Client: A methionine on one strand of my target sits amid a cluster of hydrophobic antibody side chains. The target is a DUF1902 domain-containing protein from Weeksellaceae: MENITFWRYQIINKGTMETPFYGVHEVYIDEKTAKVIMWTEDPVALGNYEDIEELRSDLQKILSDIKKQPILLEPDLENDLER

The starting binder is an antibody Fv: VH: EVQLVESGGGLVQPGGSLRLSCAASGFLFAFFYMNWVRQAPGKGLEWVGEILTSRRGGTTHYAESVKGRFTISRDDSKNSLYLQMNSLKTEDTAVYYCARLKDNIKYADEEERQKQPWGQGTTVTVSS VL: DIVMTQTPLSLSVTPGQPASISCKSSQSLVNSRGKIYLNWVLQKPGQSPQRLIYEASKRASGVPDRFSGSGSGTDFTLKISRVEAEDVGVYYCMQTYKLPTFGQGTKLEIK

Predicted starting complex, target first:
Amino acid sequence: MENITFWRYQIINKGTMETPFYGVHEVYIDEKTAKVIMWTEDPVALGNYEDIEELRSDLQKILSDIKKQPILLEPDLENDLER
Amino acid sequence: EVQLVESGGGLVQPGGSLRLSCAASGFLFAFFYMNWVRQAPGKGLEWVGEILTSRRGGTTHYAESVKGRFTISRDDSKNSLYLQMNSLKTEDTAVYYCARLKDNIKYADEEERQKQPWGQGTTVTVSS
Amino acid sequence: DIVMTQTPLSLSVTPGQPASISCKSSQSLVNSRGKIYLNWVLQKPGQSPQRLIYEASKRASGVPDRFSGSGSGTDFTLKISRVEAEDVGVYYCMQTYKLPTFGQGTKLEIK
């Protein structure tokens, strides 16, 4: 695989700065450019886990990831002009 | 370029089995929900089922008409989607399409956001 | 399951004239953030289906601006401002709010 994509949880604002609409999303990053190239359209659903420990682990990852990353404004992601 | 190519269609007797394949290229297949849609001769489009990503447990959902007889699977290392059809009936006769129907992933690139790829279809005929 | 009902099921139009297709869903297709899970799909004779409109009103890549979609909630409309010969085919509304379902299709013919 020539392109490397990794992902993390991150808060995306689907509203405006004045009327925000925050959600936790999966965000996919091109390792070479460090740019967000894809993200989930809807916020993550915390359901359909077959194991309670998987849910707990996912919640910990969500908290850890969103603390390390800025809140993204969705229009900025859609209008990113950098290569 | 984004492409989906189905294969494995053919003639099969009622009660038989058949496995369809869909080869994907030009997009990061592993991150997208994938679907099978069918079209009986002279009829409209009918959704057959979907498979979510491995991060979503590879969960599958099916139309009631095929539940228990059809199984959807995927192999992300081969960028491939599969439909295993068992206990086939004459009413399963159709062209079968693979498609990326849901926009579960949004692209930064505007041109990619607008795409909904469909394959060319593969024909399954169930006849005695 | 969400039932999608199209009217008319068949439409014969003189070239250059407008066309309008209605689609009604048995449940709202709008989520709490205002996203609308309604698509219009065209299948031209002998071809695979192709998306025309997503999110009720957004045109897919390469779709001429004579195609426009509107509506929200349960009532949706596809309009073609000036029908051309290349527009012949079957038009489907399709929802992805829940498990996908299609309308019955509307066959567009040139008279």

Consultant: The structures and outcomes here all come from computational prediction, with nothing measured in an assay. Numbering is sequential along each chain. HC and LC mark the antibody's heavy and light chains, and unprefixed residues belong to the target.

Client: HC A108, in CDR-H3, rests against I37 and shares a backbone hydrogen bond with it. What does HC A108→W do?

Consultant: The modelled interface deteriorates. Tryptophan only grazes I37 and L81, and the backbone bond is gone. Its bulk probably keeps the loop from lying close to the target strand.

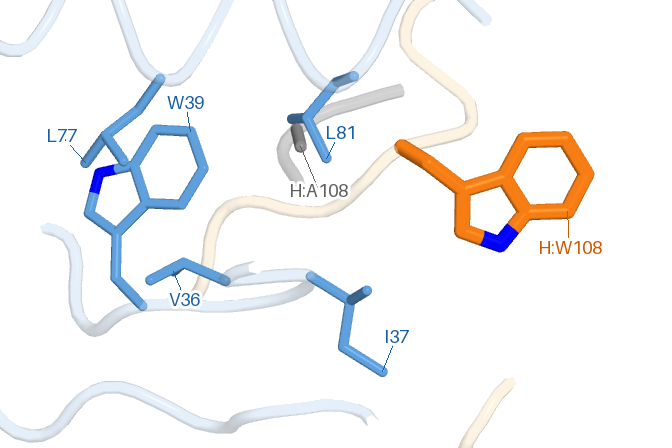
HC A108→W, with the old side chain gray, the new one orange, and target residues including I37, W39 and L81 blue. Throughout, dashed lines are the polar contacts of just the one model drawn; the text follows the consensus of the predictions, so the two can differ.

Client: HC F32, in CDR-H1, leans on M38. How about HC F32→Y?

Consultant: Predicted affinity decreases. Tyrosine keeps no lasting contact with the target, perhaps because its hydroxyl is poorly accommodated in this hydrophobic patch.

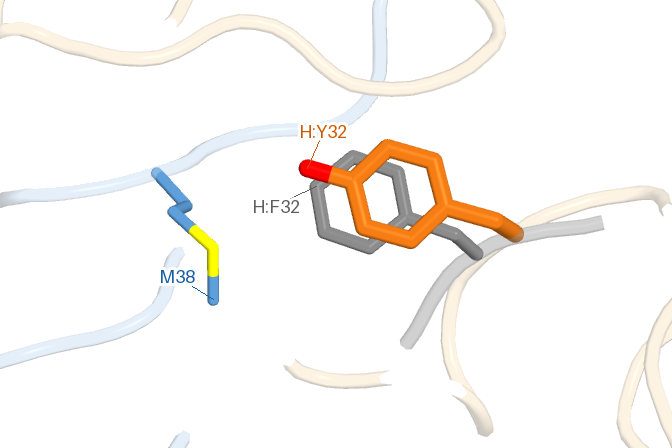
HC F32→Y beside target M38.

Client: LC S32, in CDR-L1, has no consistent partner on the target. And LC S32→V?

Consultant: The modelled interface is about the same. Valine merely brushes F21, apparently adding little, so serine stays.

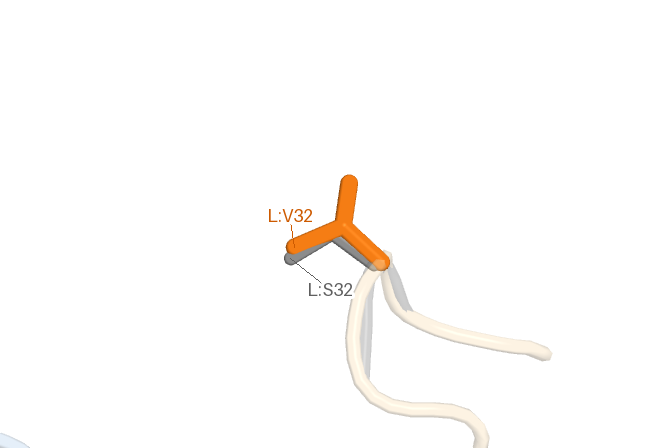
LC S32→V, with the old binder overlaid on the new pose and no target residue near enough to draw.

Client: HC K106, in CDR-H3, forms salt bridges with E41, E74 and E78. It also lies against W39 and E78, bonds to the W39 backbone and sits near the like-charged K14. What happens with HC K106→Y?

Consultant: Predicted affinity decreases. Tyrosine preserves the packing and backbone bond but gives up the salt bridges, which suggests that this acidic cluster needs a positive partner.

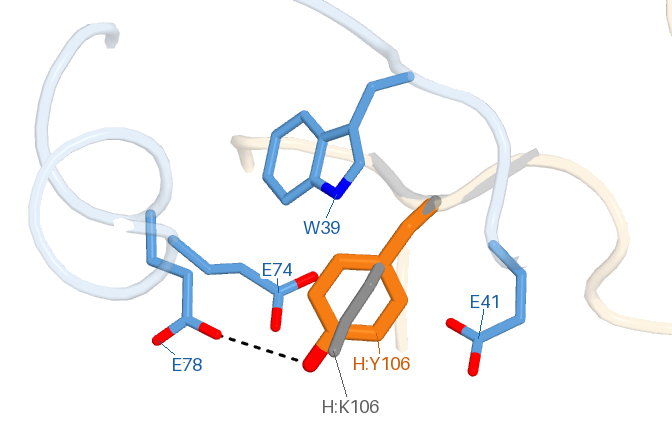
HC K106→Y among target W39, E41, E74 and E78.

Client: Next door, HC I105 nestles against Y28, M38 and T40. What about HC I105→L?

Consultant: Predicted affinity is essentially unchanged. Leucine reaches the same residues, as seems reasonable for a branched hydrophobic side chain of equal size. Isoleucine is retained.

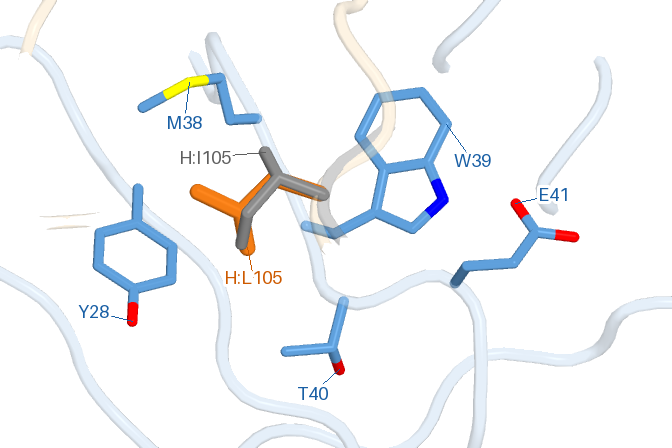
HC I105→L with target Y28, M38 and T40.

Client: Back at HC K106, with its glutamate partners and W39, how does HC K106→R fare?

Consultant: The modelled interface improves, and this mutant becomes the best design so far. Arginine keeps the W39 contacts and the bridges to E41, E74 and E78. Its broad guanidinium group may span those carboxylates with better geometry than lysine's amine can.

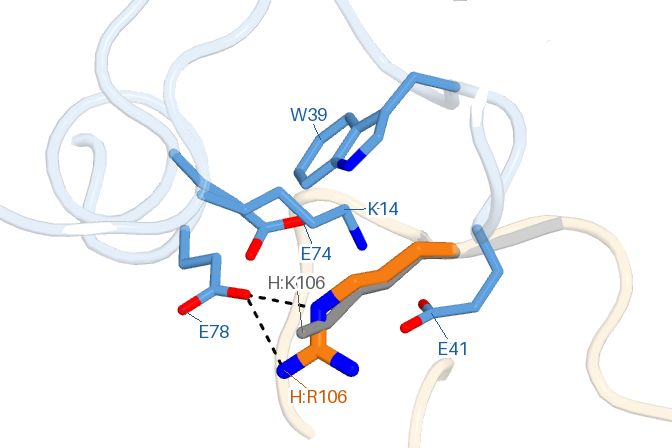
HC K106→R with target K14, W39, E41, E74 and E78.

Client: On that background, take HC L28→D. The leucine, in CDR-H1, lies against M38.

Consultant: Predicted affinity decreases. Aspartate hardly reaches M38, and a short, charged side chain is probably a poor companion for methionine.

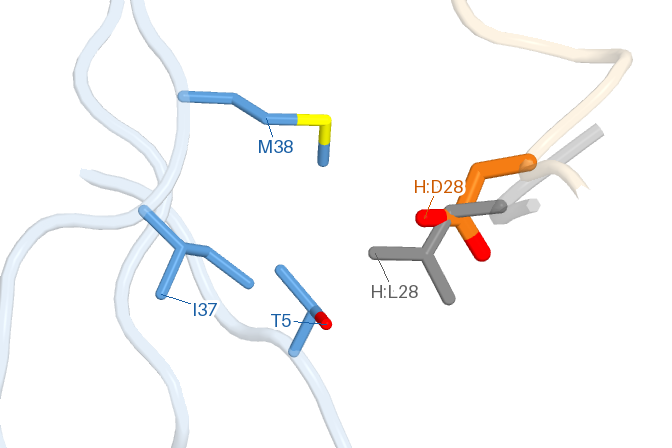
HC L28→D near target T5, I37 and M38.

Client: HC R55, in CDR-H2, presses on W7 and E26, hydrogen-bonds to Y9 and forms a salt bridge with E26. What follows from HC R55→Y?

Consultant: The modelled interface deteriorates. Tyrosine settles against W7 and Y28 but loses the polar links, and HC A108 lets go of I37. Aromatic packing seems unable to replace the charge pair.

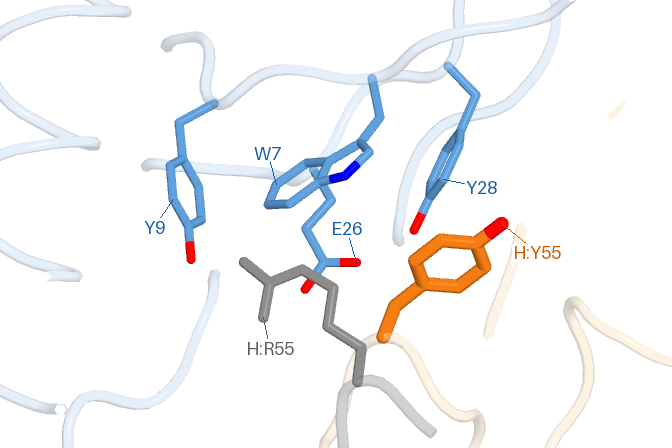
HC R55→Y with target W7, Y9, E26 and Y28.

Client: HC N104, in CDR-H3, meets E41 through a backbone hydrogen bond. Does HC N104→D matter?

Consultant: Predicted affinity decreases. The bond survives, so the contacts offer no explanation, though repulsion from this acidic surface is plausible.

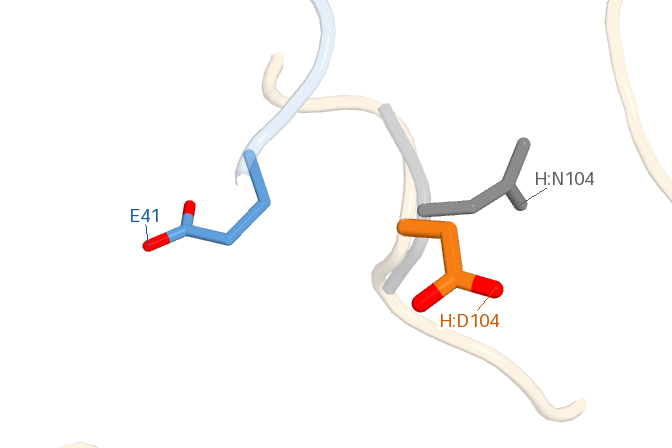
HC N104→D beside target E41.

Client: LC R33, in CDR-L1, makes a salt bridge with D42. What does LC R33→Y give?

Consultant: Predicted affinity increases, and the mutation joins HC K106→R in the best design so far. Tyrosine trades the bridge for packing against K14 and F21 and a hydrogen bond to E41. A neutral ring with a polar tip probably suits this mixed patch better than a positive charge near K14.

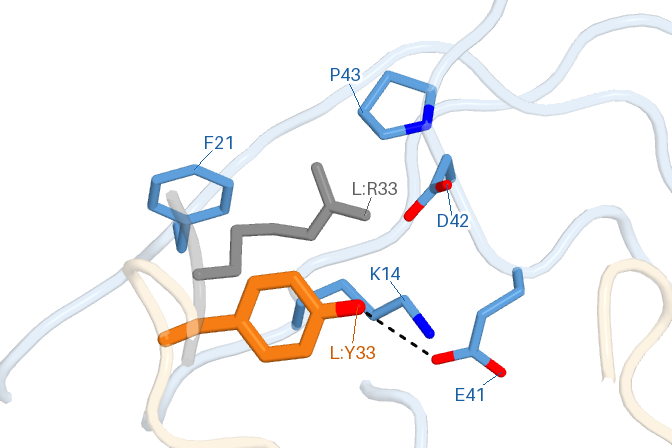
LC R33→Y with target K14, F21, E41 and D42.

Client: In that design, HC I105 contacts M38 and T40. How does HC I105→M compare?

Consultant: The modelled interface deteriorates. Methionine touches Y28 and W39 as well, so wider contact is no guarantee of a gain. Since leucine is tolerated, the position may prefer a compact, branched side chain to a long, flexible one.

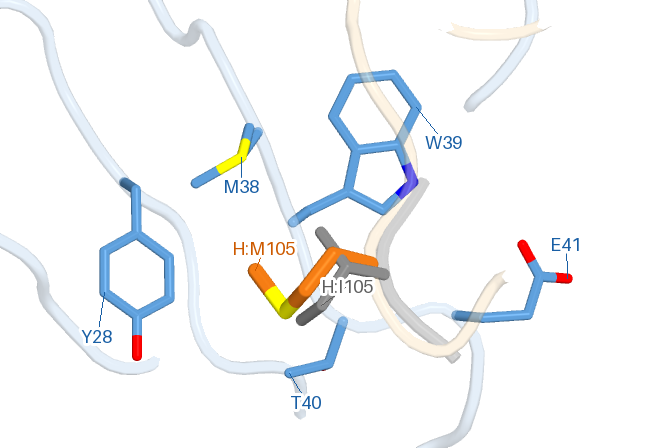
HC I105→M with target Y28, M38, W39 and T40.

Client: HC R56, in CDR-H2, now only skims E26 and T40. And HC R56→K?

Consultant: There is no appreciable change in predicted affinity. Lysine finds no stable contact, but arginine seems to have little to lose here. The mutation is not carried forward.

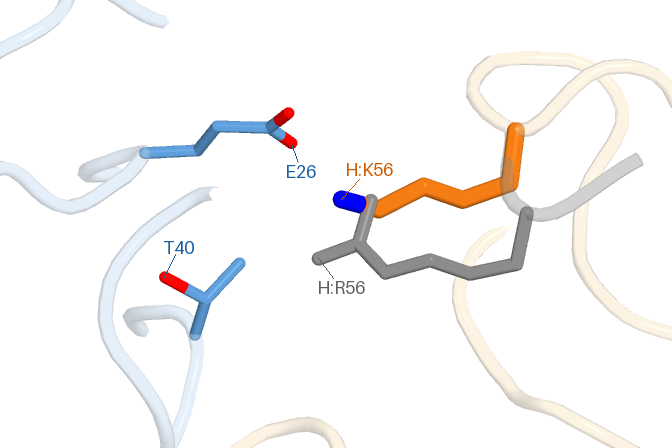
HC R56→K near target E26 and T40.

Client: LC Y33 sits against K14 and F21 and hydrogen-bonds to E41. What about LC Y33→H?

Consultant: The modelled interface deteriorates. Histidine still meets K14 and F21 but misses E41, suggesting that the reach of tyrosine's hydroxyl matters alongside its ring.

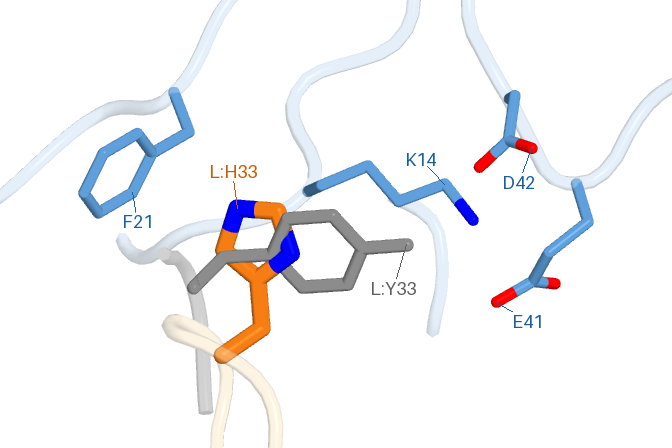
LC Y33→H with target K14, F21, E41 and D42.

Client: HC R55 still rests on W7 and pairs with E26. What does HC R55→Y do with LC Y33 in place?

Consultant: Predicted affinity decreases sharply. Tyrosine again contacts W7 and Y28 without the salt bridge, while HC A108 loses I37 and W39. The repeat hints that this arginine also helps keep CDR-H3 seated.

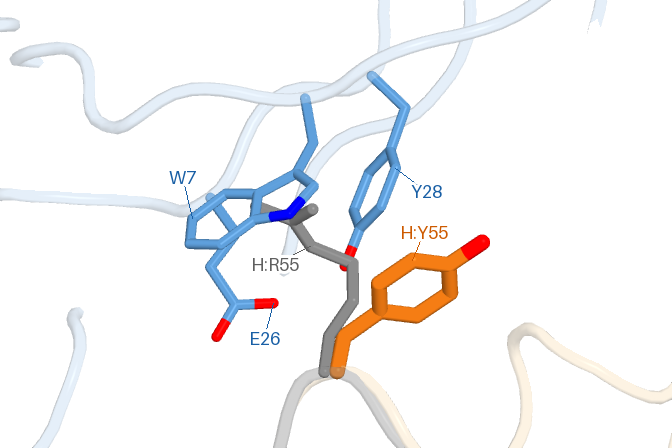
HC R55→Y with target W7, E26 and Y28, the old binder overlaid on the new pose.

Client: Returning to HC N104 and its backbone bond to E41, what comes of HC N104→R?

Consultant: The modelled interface deteriorates. Arginine keeps that bond and even adds a salt bridge to E26, so the contacts leave the result unexplained. With either charge faring worse, small, neutral asparagine may simply suit the loop's shape.

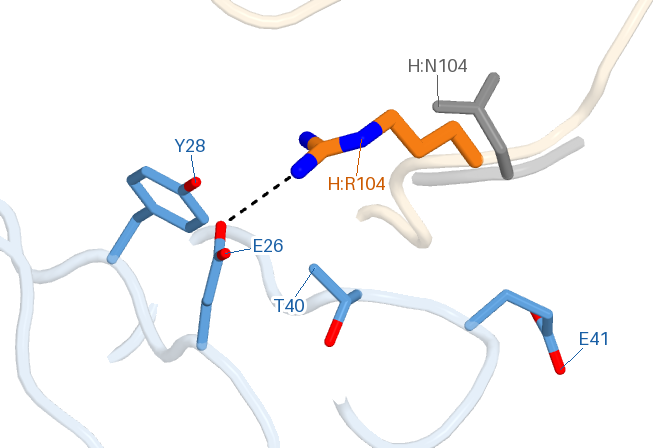
HC N104→R with target E26, Y28, T40 and E41.

Client: LC K35, in CDR-L1, lies along E41 and forms a salt bridge with it. How does LC K35→Y turn out?

Consultant: There is a large decrease in predicted affinity. Tyrosine still touches E41 and hydrogen-bonds to E74, but that apparently falls well short of replacing the charge pair.

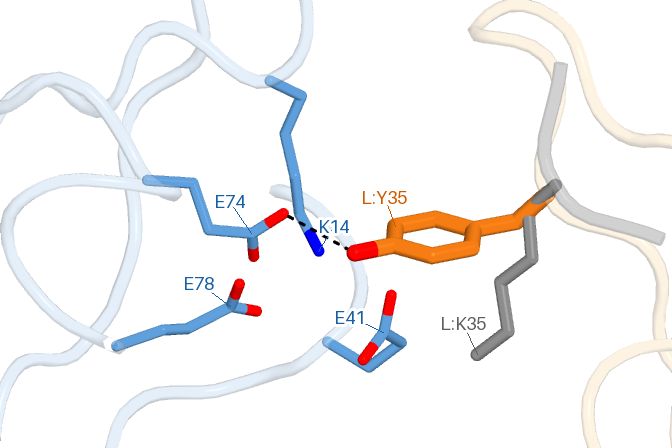
LC K35→Y with target K14, E41, E74 and E78.

Client: Which design is best overall?

Consultant: The one carrying HC K106→R and LC R33→Y. Its modelled interface is far better than the starting one, although the prediction is only moderately confident. Its sequence is: VH: EVQLVESGGGLVQPGGSLRLSCAASGFLFAFFYMNWVRQAPGKGLEWVGEILTSRRGGTTHYAESVKGRFTISRDDSKNSLYLQMNSLKTEDTAVYYCARLKDNIRYADEEERQKQPWGQGTTVTVSS VL: DIVMTQTPLSLSVTPGQPASISCKSSQSLVNSYGKIYLNWVLQKPGQSPQRLIYEASKRASGVPDRFSGSGSGTDFTLKISRVEAEDVGVYYCMQTYKLPTFGQGTKLEIK

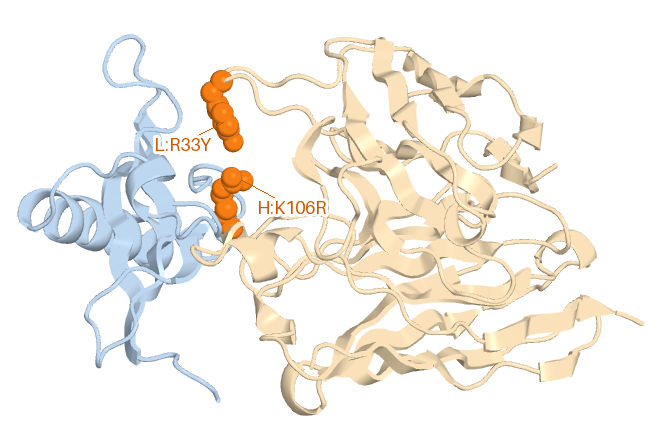
The whole final complex, target pale blue and binder pale orange, with HC R106 and LC Y33 as orange spheres.

Client: So what does this target want from a binder?

Consultant: The predictions favor a CDR-H3 whose backbone bonds to I37, W39 and E41, with positive side chains facing the nearby glutamates. That means arginine at HC 106 for E41, E74 and E78, arginine at HC 55 for E26, and lysine at LC 35 for E41. They also favor hydrophobic cover for M38, including leucine at HC 28 and isoleucine or leucine at HC 105. At LC 33, tyrosine offers a ring for K14 and F21 and a hydroxyl for E41.

They argue against swapping those key positive residues for tyrosine, or putting tryptophan at HC 108, either charge at HC 104, methionine at HC 105, aspartate at HC 28 or tyrosine at HC 32. The lightly engaged HC 56 and LC 32 appear to tolerate modest changes without gaining from them.